How does a small helical protein hold on to a surface where aromatic rings lie among lysines, histidines and exposed backbone? Nonpolar side chains can cover the rings, but each polar group buried along the way gives up water and needs a new partner at the right distance and angle. That is the problem posed by this site on a nucleoside 2-deoxyribosyltransferase-like protein from Paenibacillus.

The target sequence is: MLSVIVLGFRMEDVVNIPEIAWAFPDTSASSSLSGREYALIVDKMVDQADVVLVNLQRTGFSCTEVVVMHQAFKQHKFILGVGVQASEPLIDSFVSKQVVELSSAIQHMQKHYMLISQS

The starting design, a 75-residue minibinder, is: SRDEFVRRLIRILRRFRREIARELRRFMKRNGINKLQLFRILSKIIRALAEREGLTPDFVRKLMIELDDVIDEIN

The binder meets the target mainly through its second and third helices. Each step makes one or more substitutions in the parent sequence, meaning the best design so far. All structures and outcomes here are computed predictions, and none has been measured. Target residues are always identified as such; all others belong to the binder.

Step 1. Only variants predicted to bind better are kept. Does L36P qualify?

Prediction: It does not; modelled binding goes down. L36, on helix 2, rests against the target's M1 and L2, and its backbone hydrogen-bonds to the backbone of target Y113. The variant cannot be placed reliably on the target. Proline has no amide hydrogen, constrains the backbone and lacks leucine's reach, so it could disturb both the packing and the backbone pairing.

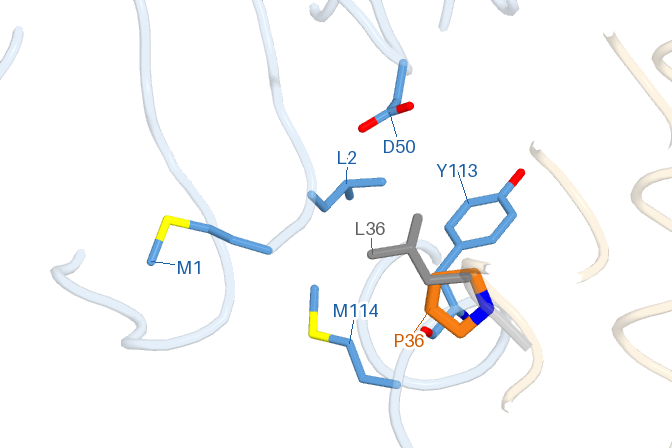
L36P is laid onto the earlier design's pose near target M1, L2 and Y113, with the old side chain gray, the new one orange and target residues blue. These views use one predicted model apiece and draw its polar contacts as dashes; the discussion ignores those that don't recur across predictions.

Step 2. How does a variant with P57N, D68H and D69K compare with the parent sequence in predicted affinity?

Prediction: It falls short. On helix 3, P57 lies against the target's F73 and H76, while D68 and D69 both form salt bridges with target K97. D68 also hydrogen-bonds to target H108, H112 and Y113. No dependable complex emerges for the variant. Removing both carboxylates and setting a lysine beside another lysine is a plausible cause, although the three substitutions cannot be separated.

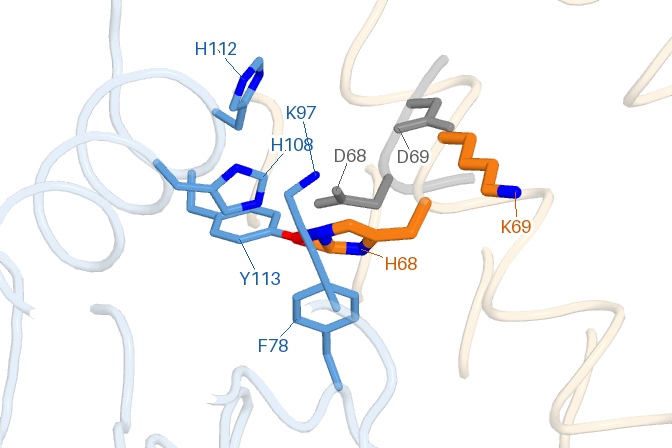
D68H and D69K are shown with target F78, K97, H108, H112 and Y113.

Step 3. Is modelled binding increased, decreased or unchanged by K35I?

Prediction: Decreased. K35, on helix 2, donates a hydrogen bond to the backbone of target K111 and lies along target H112, Y113 and I116. With isoleucine, the binder's placement becomes uncertain. A branched hydrocarbon side chain cannot donate that bond, which may account for the loss.

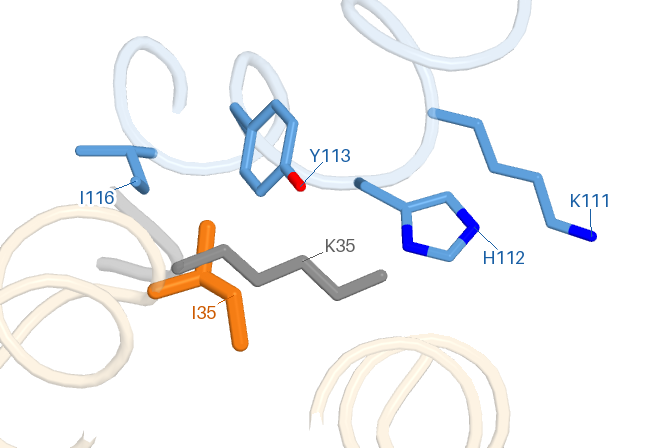
K35I is shown with target K111, H112, Y113 and I116.

Step 4. Would D58L be expected to hurt the binder's hold on the target?

Prediction: Yes, it is predicted to hurt. D58, on helix 3, only grazes the target's F73. Leucine might seem a better neighbour for an aromatic ring, yet the variant has no trustworthy bound structure. The contacts do not explain this result.

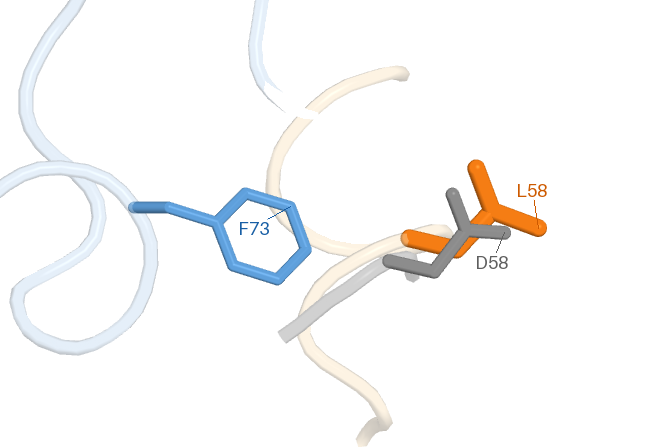
D58L is shown beside target F73.

Step 5. If F39M, A50N and D72H are introduced together, does predicted binding go down?

Prediction: Yes, it drops. On helix 2, F39 sits against target D50 and Y113, and A50 against target H76. On helix 3, D72 forms a salt bridge with target K111 and a hydrogen bond with target H112. The new contacts cannot be assigned with confidence. The lost phenyl ring, the larger polar group at 50 or the lost charge could each contribute.

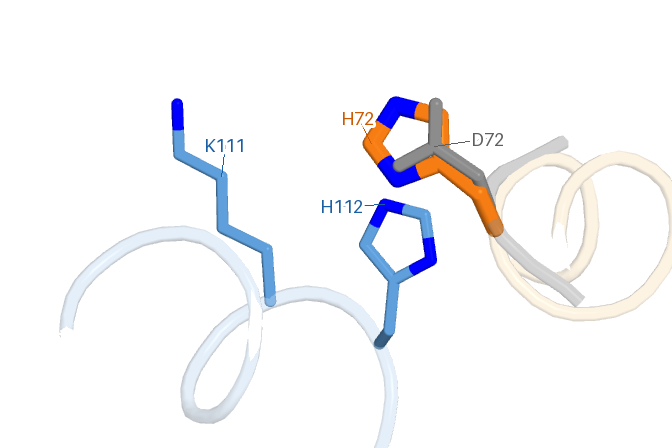
D72H is shown with target K111 and H112.

Step 6. A variant needs a predicted gain in binding to go forward. Does K35N qualify?

Prediction: It does not; modelled binding is about flat. Asparagine hydrogen-bonds to the target backbone at H112 instead of K111, and keeps touching target H112 and Y113 but not I116. Elsewhere, D68 loses its hydrogen bond to target H112 and D69 its salt bridge with target K97. Set beside K35I, this suggests that donating a hydrogen bond matters more at position 35 than carrying a charge.

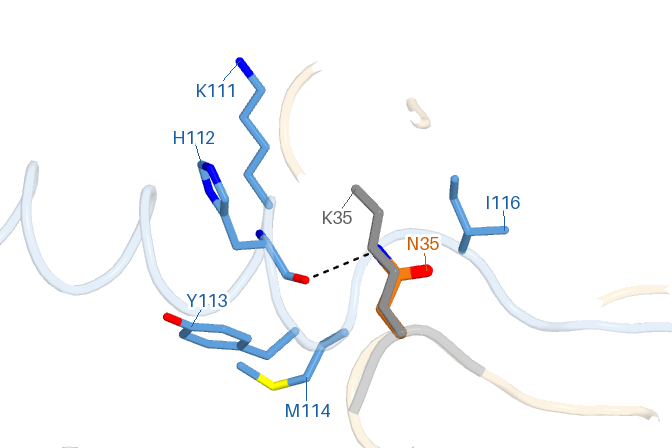
K35N is shown with target K111, H112, Y113, M114 and I116.

Step 7. How does L36K compare with the parent sequence in computed affinity?

Prediction: It falls short. Leucine's packing against target M1 and L2 gives way to a complex too uncertain to interpret. Unlike proline, lysine keeps an ordinary backbone, so the likely cost here is placing a charge against nonpolar side chains. Both results fit a preference for leucine's hydrophobic bulk.

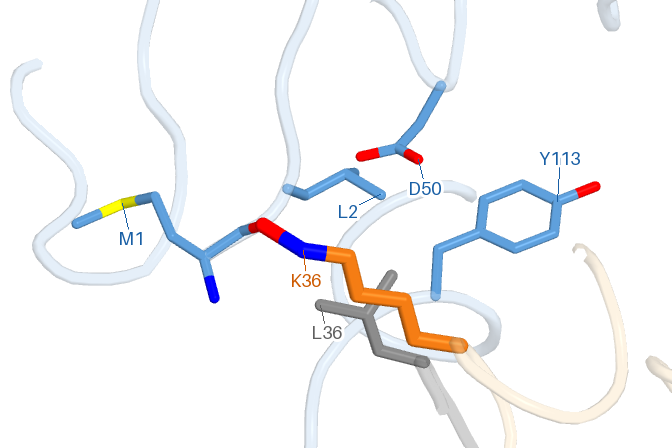
L36K is shown with target M1, L2, D50 and Y113.

Step 8. Does D72S leave predicted binding increased, decreased or unchanged?

Prediction: Increased. Serine still touches target H112, but gives up aspartate's hydrogen bond to that residue and its salt bridge with target K111. Meanwhile D68 now packs against target H112, and K35 trades its own packing there for a hydrogen bond to the backbone of target L115. The smaller residue may let its neighbours settle more favorably, and an exposed salt bridge is often worth little. D72S joins the parent sequence.

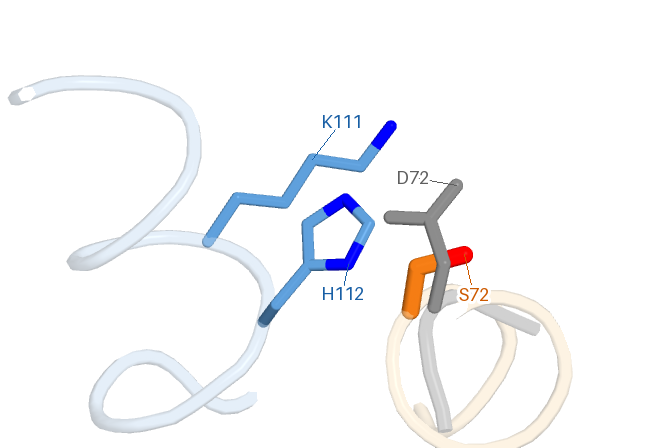
D72S is shown with target K111 and H112.

Step 9. Would D68N hurt modelled binding?

Prediction: Yes, it is predicted to hurt badly. D68 nestles against the target's F78, K97 and H112, pairing with the charge of that lysine and hydrogen-bonding to target H108, H112 and Y113. Asparagine is nearly the same size, yet no credible bound arrangement is found. It removes the charge and turns an acceptor oxygen into a donor group, so this cluster appears to need the carboxylate itself.

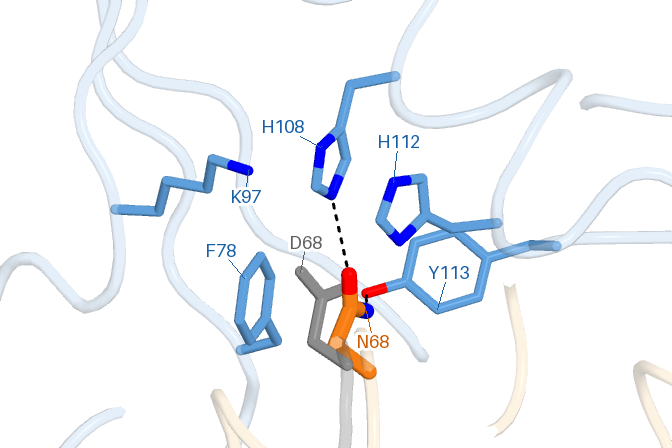
D68N is shown with target F78, K97, H108, H112 and Y113.

Step 10. If P57L is introduced, does predicted binding go down?

Prediction: No, it holds roughly steady. In the parent sequence, P57 touches target F73. Leucine keeps that contact and reaches target K74 too, while R61 loses its packing against target S96. The gain and loss may offset each other, and proline stays.

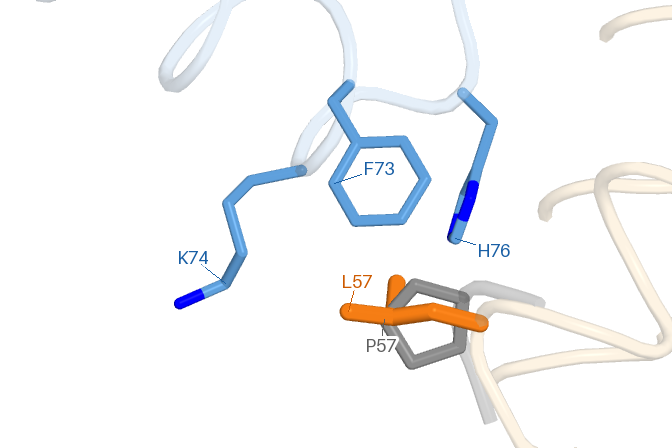
P57L is shown with target F73, K74 and H76.

Step 11. Does the combination of R61S, D68I and S72D earn a place by improving predicted binding?

Prediction: It does not; modelled binding falls steeply, and the binder's position is left unresolved. Serine is probably too short to replace R61's hydrogen bond to the backbone of target V95, and isoleucine can make none of D68's polar contacts. S72D, beside target H112, reverses an earlier gain. Step 9 makes position 68 a strong suspect, though it is not isolated here.

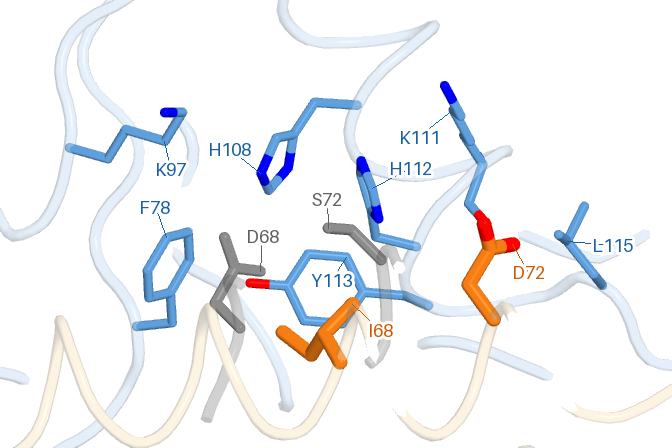
D68I and S72D are shown with target F78, K97, H108, K111, H112 and Y113.

Step 12. How does D69Q measure up to the parent sequence in expected affinity?

Prediction: It falls short. D69 forms a salt bridge with target K97, whereas glutamine merely brushes target K97 and H112. D68 also loses its salt bridge with that lysine. The two aspartates may therefore cooperate, with D69 helping to hold the lysine where D68 can reach it.

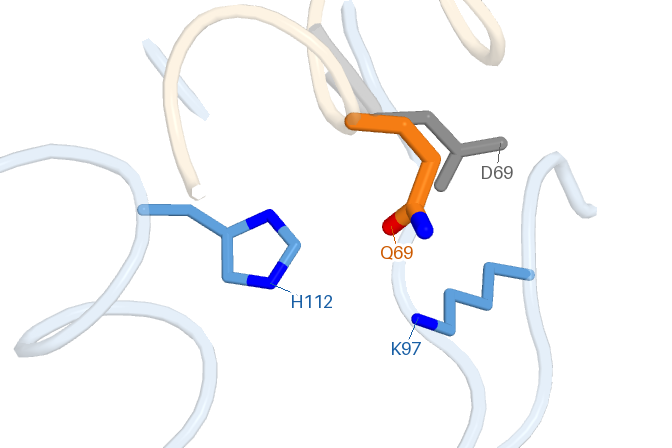
D69Q is shown with target K97 and H112.

Step 13. With R61K, is computed binding increased, decreased or unchanged?

Prediction: Increased. R61, on helix 3, hydrogen-bonds to the backbone of target V95 and leans on target S96. Lysine keeps both contacts and adds a hydrogen bond to the backbone of target S93. Since the charge is the same, the likely advantage is shape: a compact ammonium group may fit between these carbonyls better than a broad, flat guanidinium. R61K joins D72S in the parent sequence.

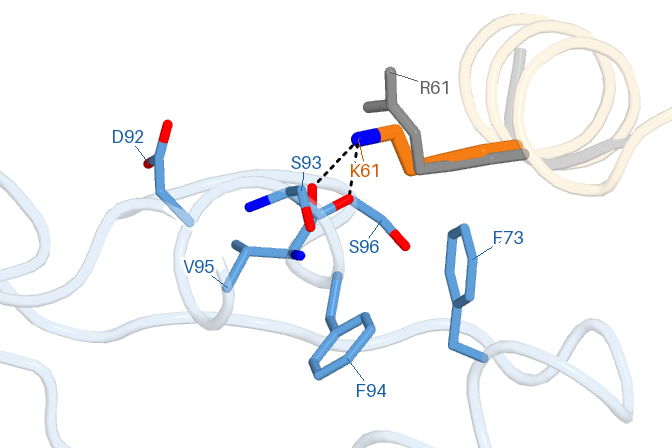
R61K is shown with target F73 and the target stretch from D92 to S96.

Step 14. Would K35M, D68H and S72Q together weaken predicted binding?

Prediction: Yes, by a wide margin, and no reliable picture of the complex remains. Methionine cannot donate K35's hydrogen bonds to the target backbone at K111 and L115. Histidine puts a ring where D68's carboxylate meets target K97, and glutamine adds bulk beside target H112. Earlier steps cast suspicion on the first two substitutions, but their shares are unknown.

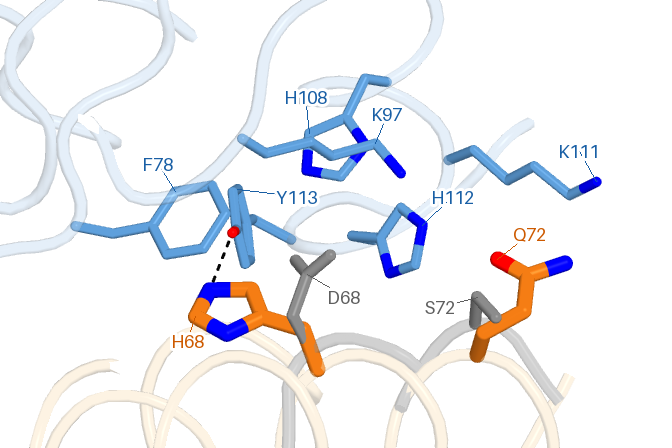
D68H and S72Q are shown with target F78, K97, H108, K111, H112 and Y113.

Step 15. If D58F, I71M and S72D are introduced together, does predicted binding go down?

Prediction: No, it rises sharply. All three lie on helix 3. F58 packs against target F73, which aspartate hardly reaches. M71 touches target H112, as isoleucine does, and D72 regains the salt bridge with target K111. Elsewhere, K35 gains packing against target H112, and M64 against target F78.

Aromatic pairing could explain why phenylalanine fares differently from leucine at 58, and flexible methionine may fit the histidine better. Neither is tested alone, however. Because serine beats aspartate at 72 in step 8, D72 may either suit its new surroundings or be carried by the other changes. All three enter the parent sequence.

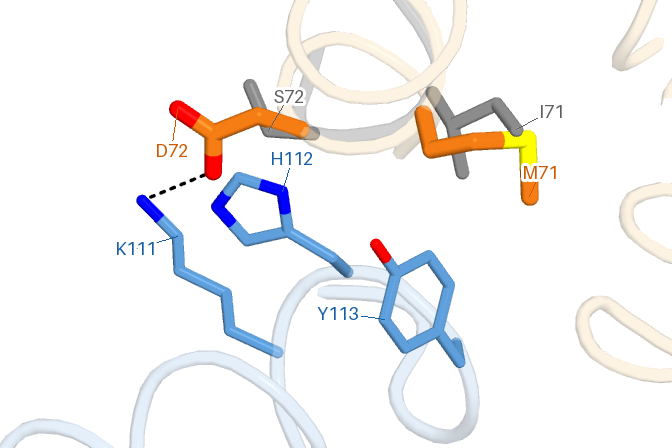
S72D and I71M are shown with target K111, H112 and Y113.

Step 16. Do D68E, D69E and M71H together qualify as a predicted improvement in binding?

Prediction: They do not; modelled binding drops a long way. E68 touches target F78 and Y113 and hydrogen-bonds to that tyrosine, but loses aspartate's bonds to target K97, H108 and H112. E69 scarcely reaches target K97. H71 adds a hydrogen bond to the backbone of target H112, while R25 loses contact with target I116, and K35 with target Y113 and M114. Both negative charges survive, so the longer side chains probably misplace them, although M71H may share the blame.

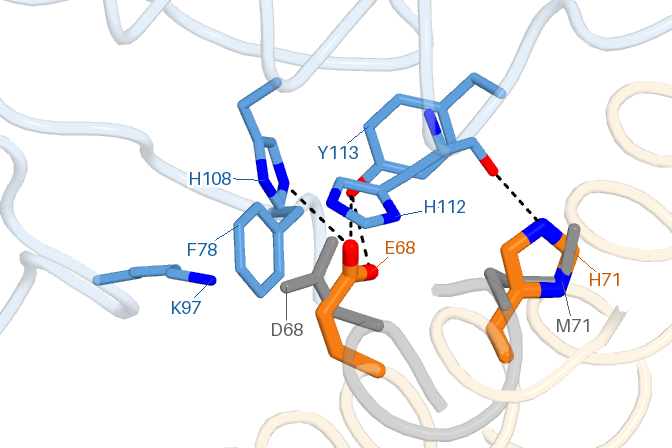
D68E and M71H are shown with target F78, K97, H108, H112 and Y113.

The best design overall comes from step 15. It differs from the start by D58F, R61K and I71M, with position 72 back at aspartate. It is predicted to bind far better than the starting design, and its interface is modelled with confidence.

Its sequence is: SRDEFVRRLIRILRRFRREIARELRRFMKRNGINKLQLFRILSKIIRALAEREGLTPFFVKKLMIELDDVMDEIN

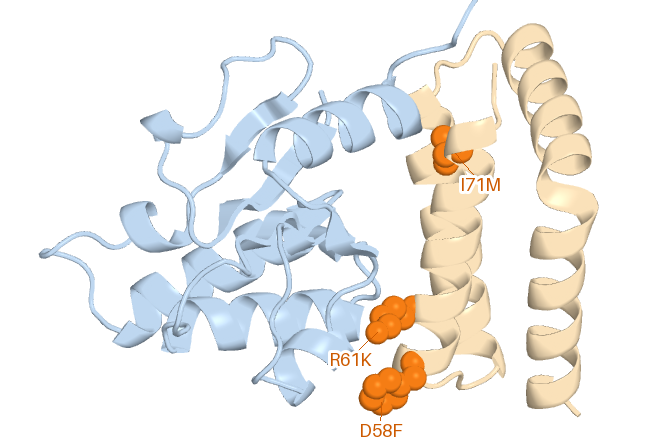
The whole final complex is shown with the target pale blue, the binder pale orange and the side chains that differ from the start as orange spheres.

The predictions favor, above all, a precisely placed negative charge: aspartate at 68, among the target's K97, H108, H112 and Y113, supported by aspartate at 69. They also favor side chains that donate hydrogen bonds to the target backbone, with lysine preferred to arginine at 61 and either lysine or asparagine serving at 35. Nonpolar packing surrounds these bonds. Leucine at 36 suits target M1 and L2, while phenylalanine at 58 and methionine at 71, against target F73 and H112, are supported only as part of a combination. Position 57 accepts proline or leucine, and 72 can carry serine or aspartate.

The changes to avoid, by these predictions, are neutralizing either aspartate at 68 or 69, putting proline or lysine at 36, and using isoleucine at 35 or leucine at 58. Lengthening the two aspartates to glutamate also looks risky, because this site seems to depend on where a charge sits as well as on its sign.